A tryptophan on a β-strand, flanked by aliphatic and charged side chains, marks this site on the small ribosomal subunit protein bS6 from a Marinimicrobia bacterium. The binder is a helical miniprotein of 63 residues. All structures and binding effects described here are inferred by computation, and none has been observed experimentally.

Target sequence: MKYYETLYIVKSEFEDDRLNKIQAEVDTYAKKKGGKIVNSYVWGKRRLAYEVDKERYGTFLLLQYGTDNTFTDEFNDWFELHKSVLAYMTIRLDEMPEVKEIRSSTPTETKADSSVKTDQSEQTADVSL

Starting binder: NEFLREIAMVILAFSAKHGKKAEMEELYMDLRKAKSEEEQKKIVKKFMKSNKAFRKALKEWFQ

Structure prediction before any mutation:
Amino acid sequence: MKYYETLYIVKSEFEDDRLNKIQAEVDTYAKKKGGKIVNSYVWGKRRLAYEVDKERYGTFLLLQYGTDNTFTDEFNDWFELHKSVLAYMTIRLDEMPEVKEIRSSTPTETKADSSVKTDQSEQTADVSL
Amino acid sequence: NEFLREIAMVILAFSAKHGKKAEMEELYMDLRKAKSEEEQKKIVKKFMKSNKAFRKALKEWFQ
Repeated sequence: MKYYETLYIVKSEFEDDRLNKIQAEVDTYAKKKGGKIVNSYVWGKRRLAYEVDKERYGTFLLLQYGTDNTFTDEFNDWFELHKSVLAYMTIRLDEMPEVKEIRSSTPTETKADSSVKTDQSEQTADVSL
Repeated sequence: NEFLREIAMVILAFSAKHGKKAEMEELYMDLRKAKSEEEQKKIVKKFMKSNKAFRKALKEWFQ
């Protein structure tokens, strides 16, 4: 399985609901092409380095995924046609990236949360007391 | 790490304005392979010497 990372910018004029919809659209396309998402999350909103028209801000999103059938050229072509995406960049990763635990942003139930138990991390901190 | 994240954002924004996508992808890959923030800073510093437009963009980003 080969791993890839795609960083992309979405117009910042969108509210959170619209941004989440675009992010889901990107994630769904990757899954449809046989990608297995490792991480998908917002890196942040930043002022672009220059004032060009009304696009002074962009929201940066990170998508990391694995696939047995490389589809990154098709993905890039799809990004080129997407009117809400200002820019994108895809690189190949040497190994599977670490899974980032972000505030359980997916409401879909994952047994990993219930079986992993965050208590182990807290117990380690408690032992230092 | 936050340094990599900030530089990656500059890389992507620079690529969007100036093109040079292959060069910027190579830089990003080098930064992702780096084992420490110190190595990442060295890579960025070396690139800034060879690319004045990127150096200017980086300065504007952090003003």

The binder's first helix lies across target W43, R46 and F60, and its second meets target Y88, M89, I91 and E5. Each mutant is compared with the working design, the best so far, which is initially the starting binder. Substitutions always refer to the binder.

The first mutant, M24->Y with Y28->V, leaves predicted binding about the same. Both positions are in helix 2, and residue 24 only grazes target M89 in either form. Valine at 28 stays against target M89 and I91 but loses the tyrosine's hydrogen bond to target E5, at no evident net cost in this pairing. The working design stands.

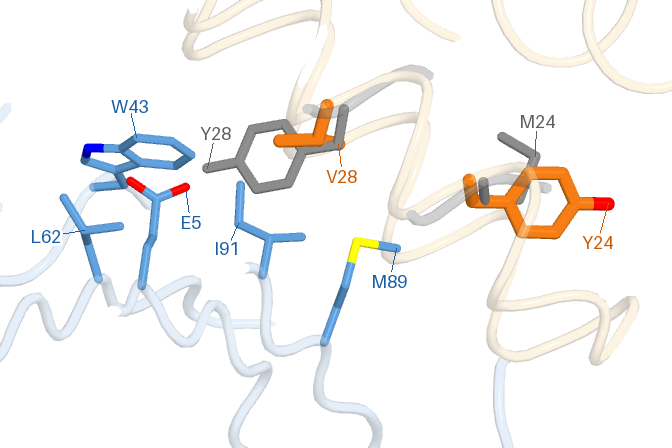
Y28->V and M24->Y near target E5, M89 and I91, with old side chains gray, new ones orange and target residues blue. In every panel, a dashed line is a polar contact in that particular model; some don't hold up in repeat predictions, and the text doesn't count them.

Combining A8->M with K21->M is also computationally neutral, and neither is kept. In helix 1, methionine at 8 touches target W43 as alanine did. In helix 2, methionine at 21 trades the lysine's hydrogen bonds with target Y88 for nonpolar contact with target M89. Opposing effects may cancel here.

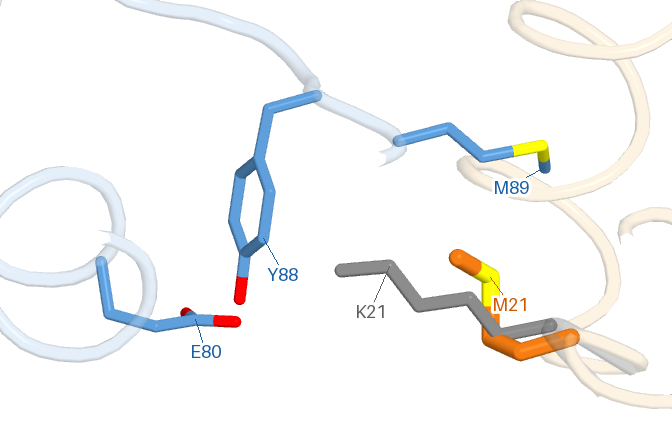
K21->M with target E80, Y88 and M89.

M9->I with M24->R is strongly disfavored by the calculation. Binder M9, in helix 1, normally nestles among target W43, R46 and F60, whereas residue 24 is peripheral. The mutant yields no reliable docking arrangement, so its contacts offer no explanation. A β-branched side chain may fit poorly at 9, but the arginine could also be responsible.

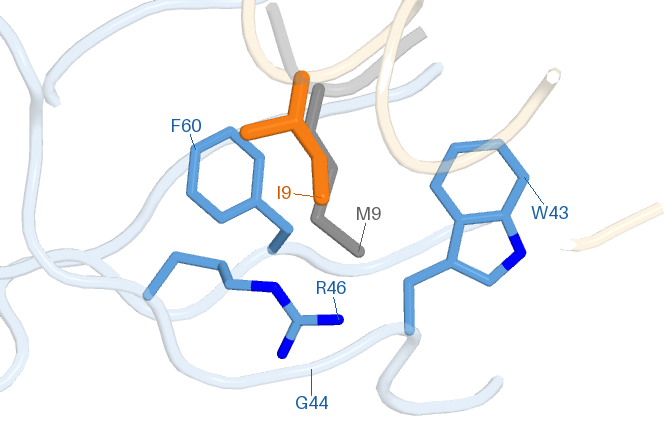
M9->I with target W43, R46 and F60.

With A8->K alone, the modelled interface improves. Lysine preserves the contact with target W43 and adds a salt bridge to target E5. Its long hydrocarbon stem and charged tip plausibly suit a place where an aromatic ring neighbors an acid. Despite small contact losses at binder K17 and K21, this mutant becomes the working design.

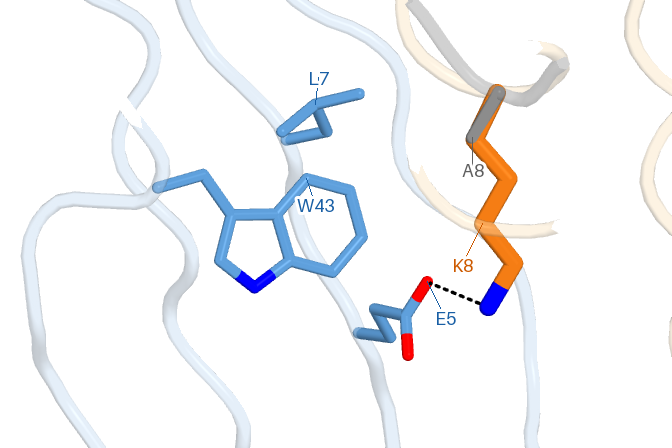
A8->K with target E5, L7 and W43.

The mutant carrying R5->E and K45->E is a poorer predicted binder. Residue 5, in helix 1, rests against target W43 before and after, and residue 45, in helix 3, makes no persistent target contact in either form. Both substitutions reverse a positive charge, but the contacts do not account for the decline.

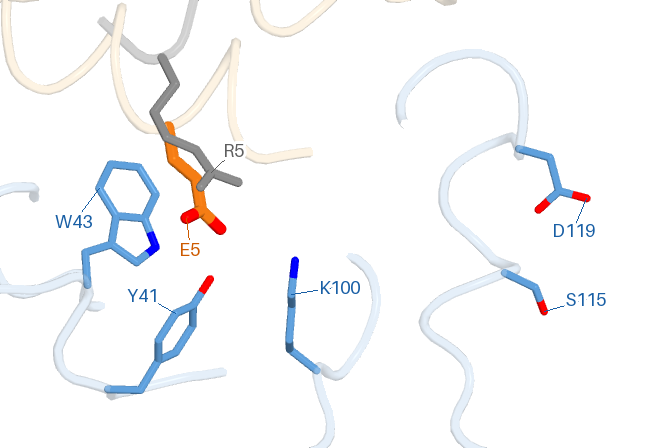
R5->E with target Y41 and W43.

E6->Y together with A13->I is computed to be highly unfavorable. In helix 1, tyrosine at 6 forfeits the salt bridge to target R46 and finds no stable partner. Isoleucine at 13 reaches target L48, Y50 and F60, where alanine only brushed target I9. The lost ion pair is a plausible cause, although crowding at 13 cannot be excluded.

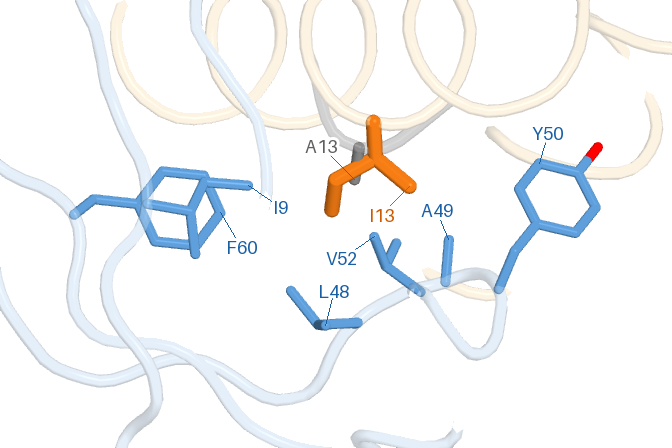
A13->I with target I9, L48, Y50 and F60.

When K21->M is made by itself, the modelled interface deteriorates. Methionine again settles against target M89, giving up the hydrogen bonds from lysine to target Y88, including its backbone. These polar contacts appear to be worth more than the nonpolar replacement, and A8->M may have masked their loss earlier.

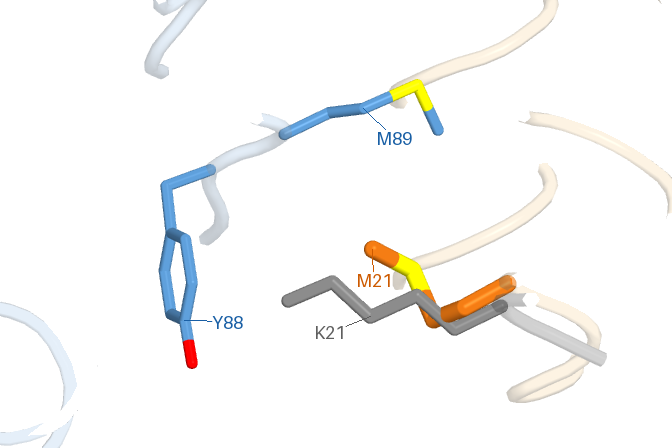
K21->M with target Y88 and M89.

R5->E alone is disfavored by the calculation, so the earlier decline does not require K45->E. Contact with target W43 persists, leaving the cause uncertain. Arginine may suit the indole ring better than a carboxylate does, even though it lies near the like-charged target R46 in the starting complex.

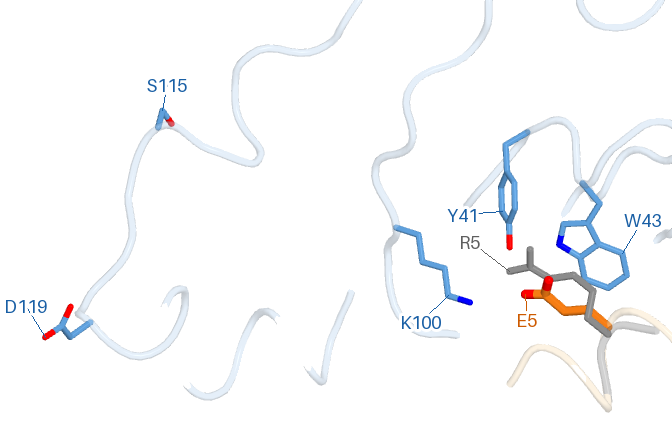
R5->E as a single substitution, with target Y41 and W43.

A13->P gives a poorer predicted binder. Proline contacts target I9, L48 and Y50 more fully than alanine, but the binder shifts. Binder L12 loses target F60 and A87, and binder W61, in helix 4, also loses F60. Proline lacks a backbone amide hydrogen and may distort helix 1, exchanging central packing for contacts along the target loop.

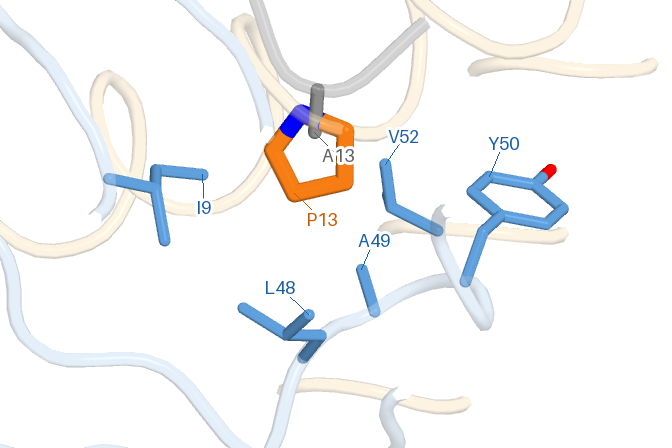
A13->P with target I9, L48 and Y50.

E25->Q with R32->Y, both in helix 2, is computed to be highly favorable. Glutamine retains the contact with target M89 and adds a hydrogen bond to the backbone of target T90. Tyrosine surrenders the arginine's salt bridge with target E5, but lies against target I91 and L93 and hydrogen-bonds to the backbone of target D94. Binder K33 now forms a salt bridge with D94 as well. Helix 2 thus seems better fastened along the strand and following loop, although the gain cannot be assigned to either substitution alone. Both join K8 in the working design.

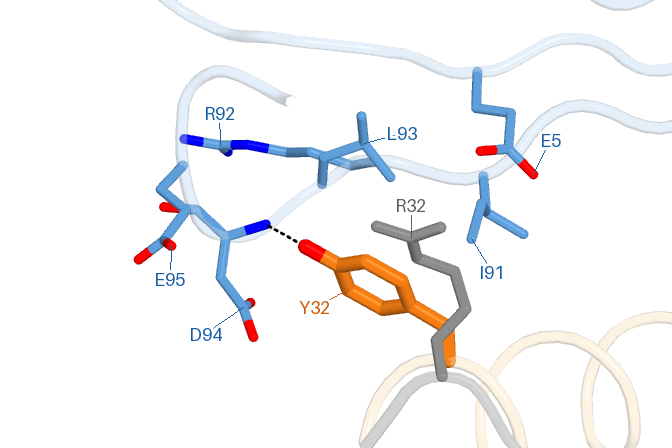
R32->Y with target E5, I91, L93 and D94.

On introducing M9->W and K17->W, the modelled interface deteriorates sharply. Tryptophan at 9 keeps target W43 and F60 and extends to L7, L61 and L62, but loses R46, while binder R5 and K8 come away from target W43. Residue 17, also in helix 1, moves from target Y50 to A49. The bulk at 9 may displace its neighbors, though the two substitutions are not separated.

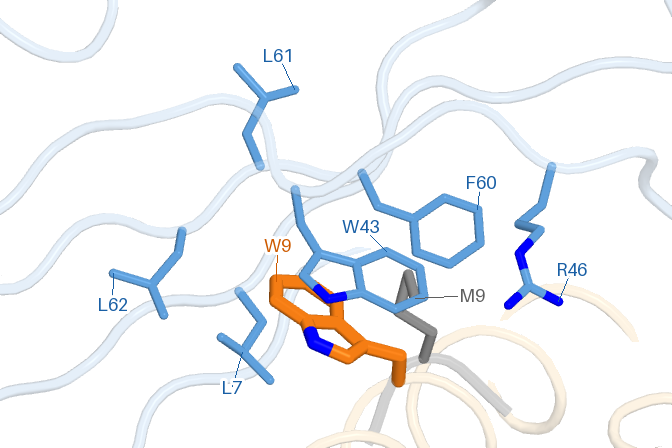
M9->W with target L7, W43, F60 and L62.

R5->E with Y32->R makes a much poorer predicted binder. Residue 5 still touches target W43. Arginine at 32 keeps only target L93, losing I91 and the hydrogen bond to the D94 backbone, and the salt bridge from binder K33 to target D94 disappears. R5->E alone cost less on an earlier background, which suggests that Y32 matters without isolating its contribution.

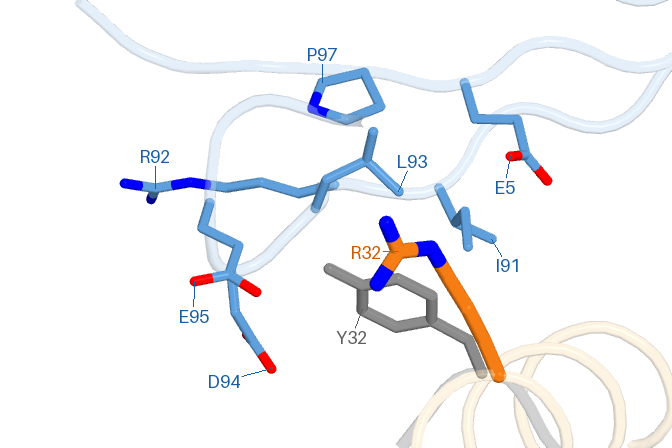
Y32->R with target I91, L93 and D94.

The single substitution M9->V is computed to be unfavorable. Valine still meets target R46 and F60 but no longer reaches W43, and binder L12 and W61 also shed some contacts. Together with the isoleucine and tryptophan mutants, this suggests that the position suits a long, flexible, unbranched side chain.

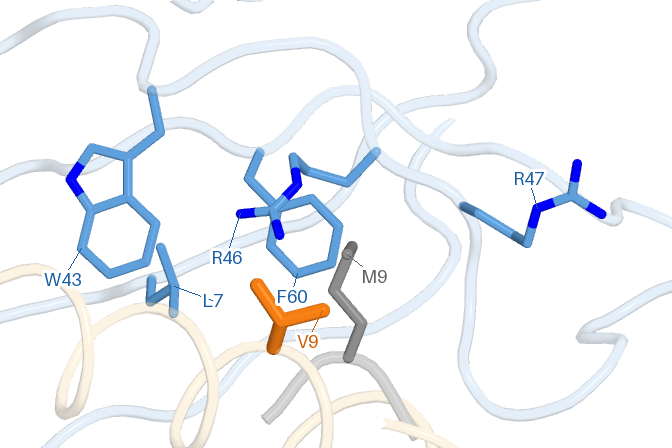
M9->V with target W43, R46 and F60.

L12->M is heavily disfavored by the calculation. The leucine, in helix 1, sits among target L7, Y8, I9, F60, A87 and Y88. Methionine keeps most of these, losing Y8 and touching M89, but the binder changes position. Leucine's compact, branched shape probably seats the helix in a way that hydrophobicity alone cannot.

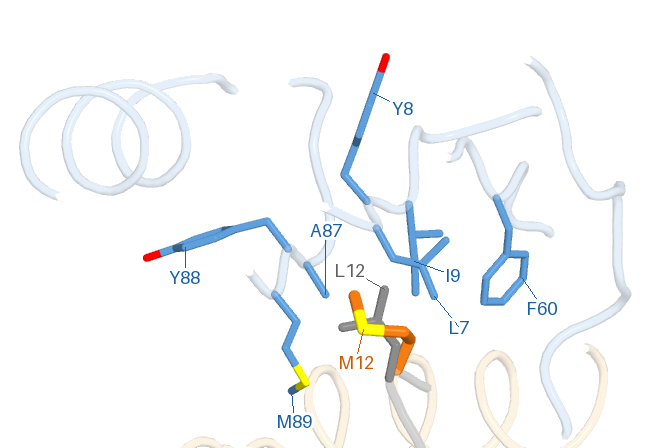
L12->M with target L7, Y8, I9, F60, A87, Y88 and M89.

Y28->H yields a poorer predicted binder. Histidine maintains the hydrogen bond to target E5 and the contacts with target M89 and I91, but loses the close packing against L7 and E5. A new salt bridge from binder K21 to target E80 does not compensate. Since valine was tolerated in an earlier double mutant, nonpolar character may matter more here than the hydrogen bond.

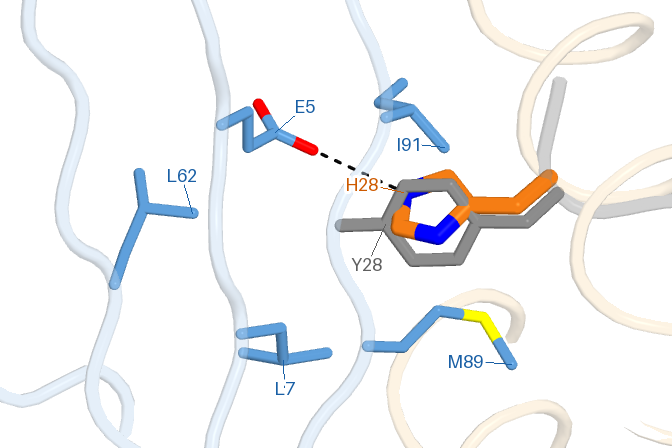
Y28->H with target E5, L7, M89 and I91.

With E6->Q, the modelled interface deteriorates. The salt bridge to target R46 becomes a hydrogen bond, and binder M9 loses its contact with R46, although binder R5 and W61 gain hydrogen bonds. Glutamine nearly matches glutamate in shape, so the negative charge is probably what counts, in keeping with the E6->Y mutant.

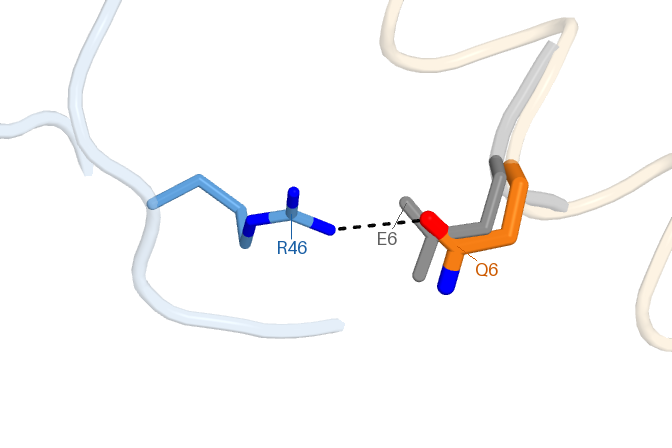
E6->Q with target R46.

The best design overall carries A8->K, E25->Q and R32->Y. It is a far better predicted binder than the starting sequence, and its interface is modelled with confidence.

Final binder: NEFLREIKMVILAFSAKHGKKAEMQELYMDLYKAKSEEEQKKIVKKFMKSNKAFRKALKEWFQ

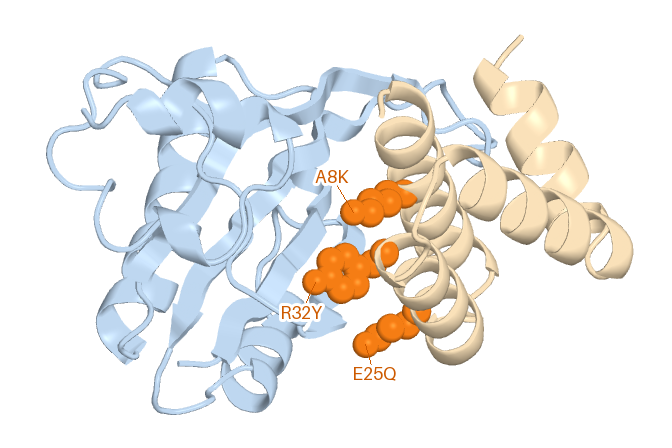
The final complex, with the target pale blue, the binder pale orange and side chains that differ from the start shown as orange spheres.

Against this target, the predictions favor a nonpolar center of well-matched shape, bordered by specific polar contacts. In binder helix 1, they favor leucine at 12 among target L7, I9 and F60, and methionine at 9 spanning target W43, R46 and F60. Around these, they prefer arginine at 5 beside target W43, glutamate at 6 facing target R46, and lysine at 8 linking target W43 and E5. In helix 2, they favor lysine at 21 for hydrogen bonding to target Y88, and tyrosine over histidine at 28. They also favor glutamine at 25 together with tyrosine at 32, which engage the backbone of target T90 and D94 while covering M89, I91 and L93. The calculations argue against reshaping residues 9 or 12, placing proline at 13 or an acid at 5, and removing the charge at 6 or 21. Added nonpolar contact tends not to help when it displaces the binder or comes at the expense of these polar interactions.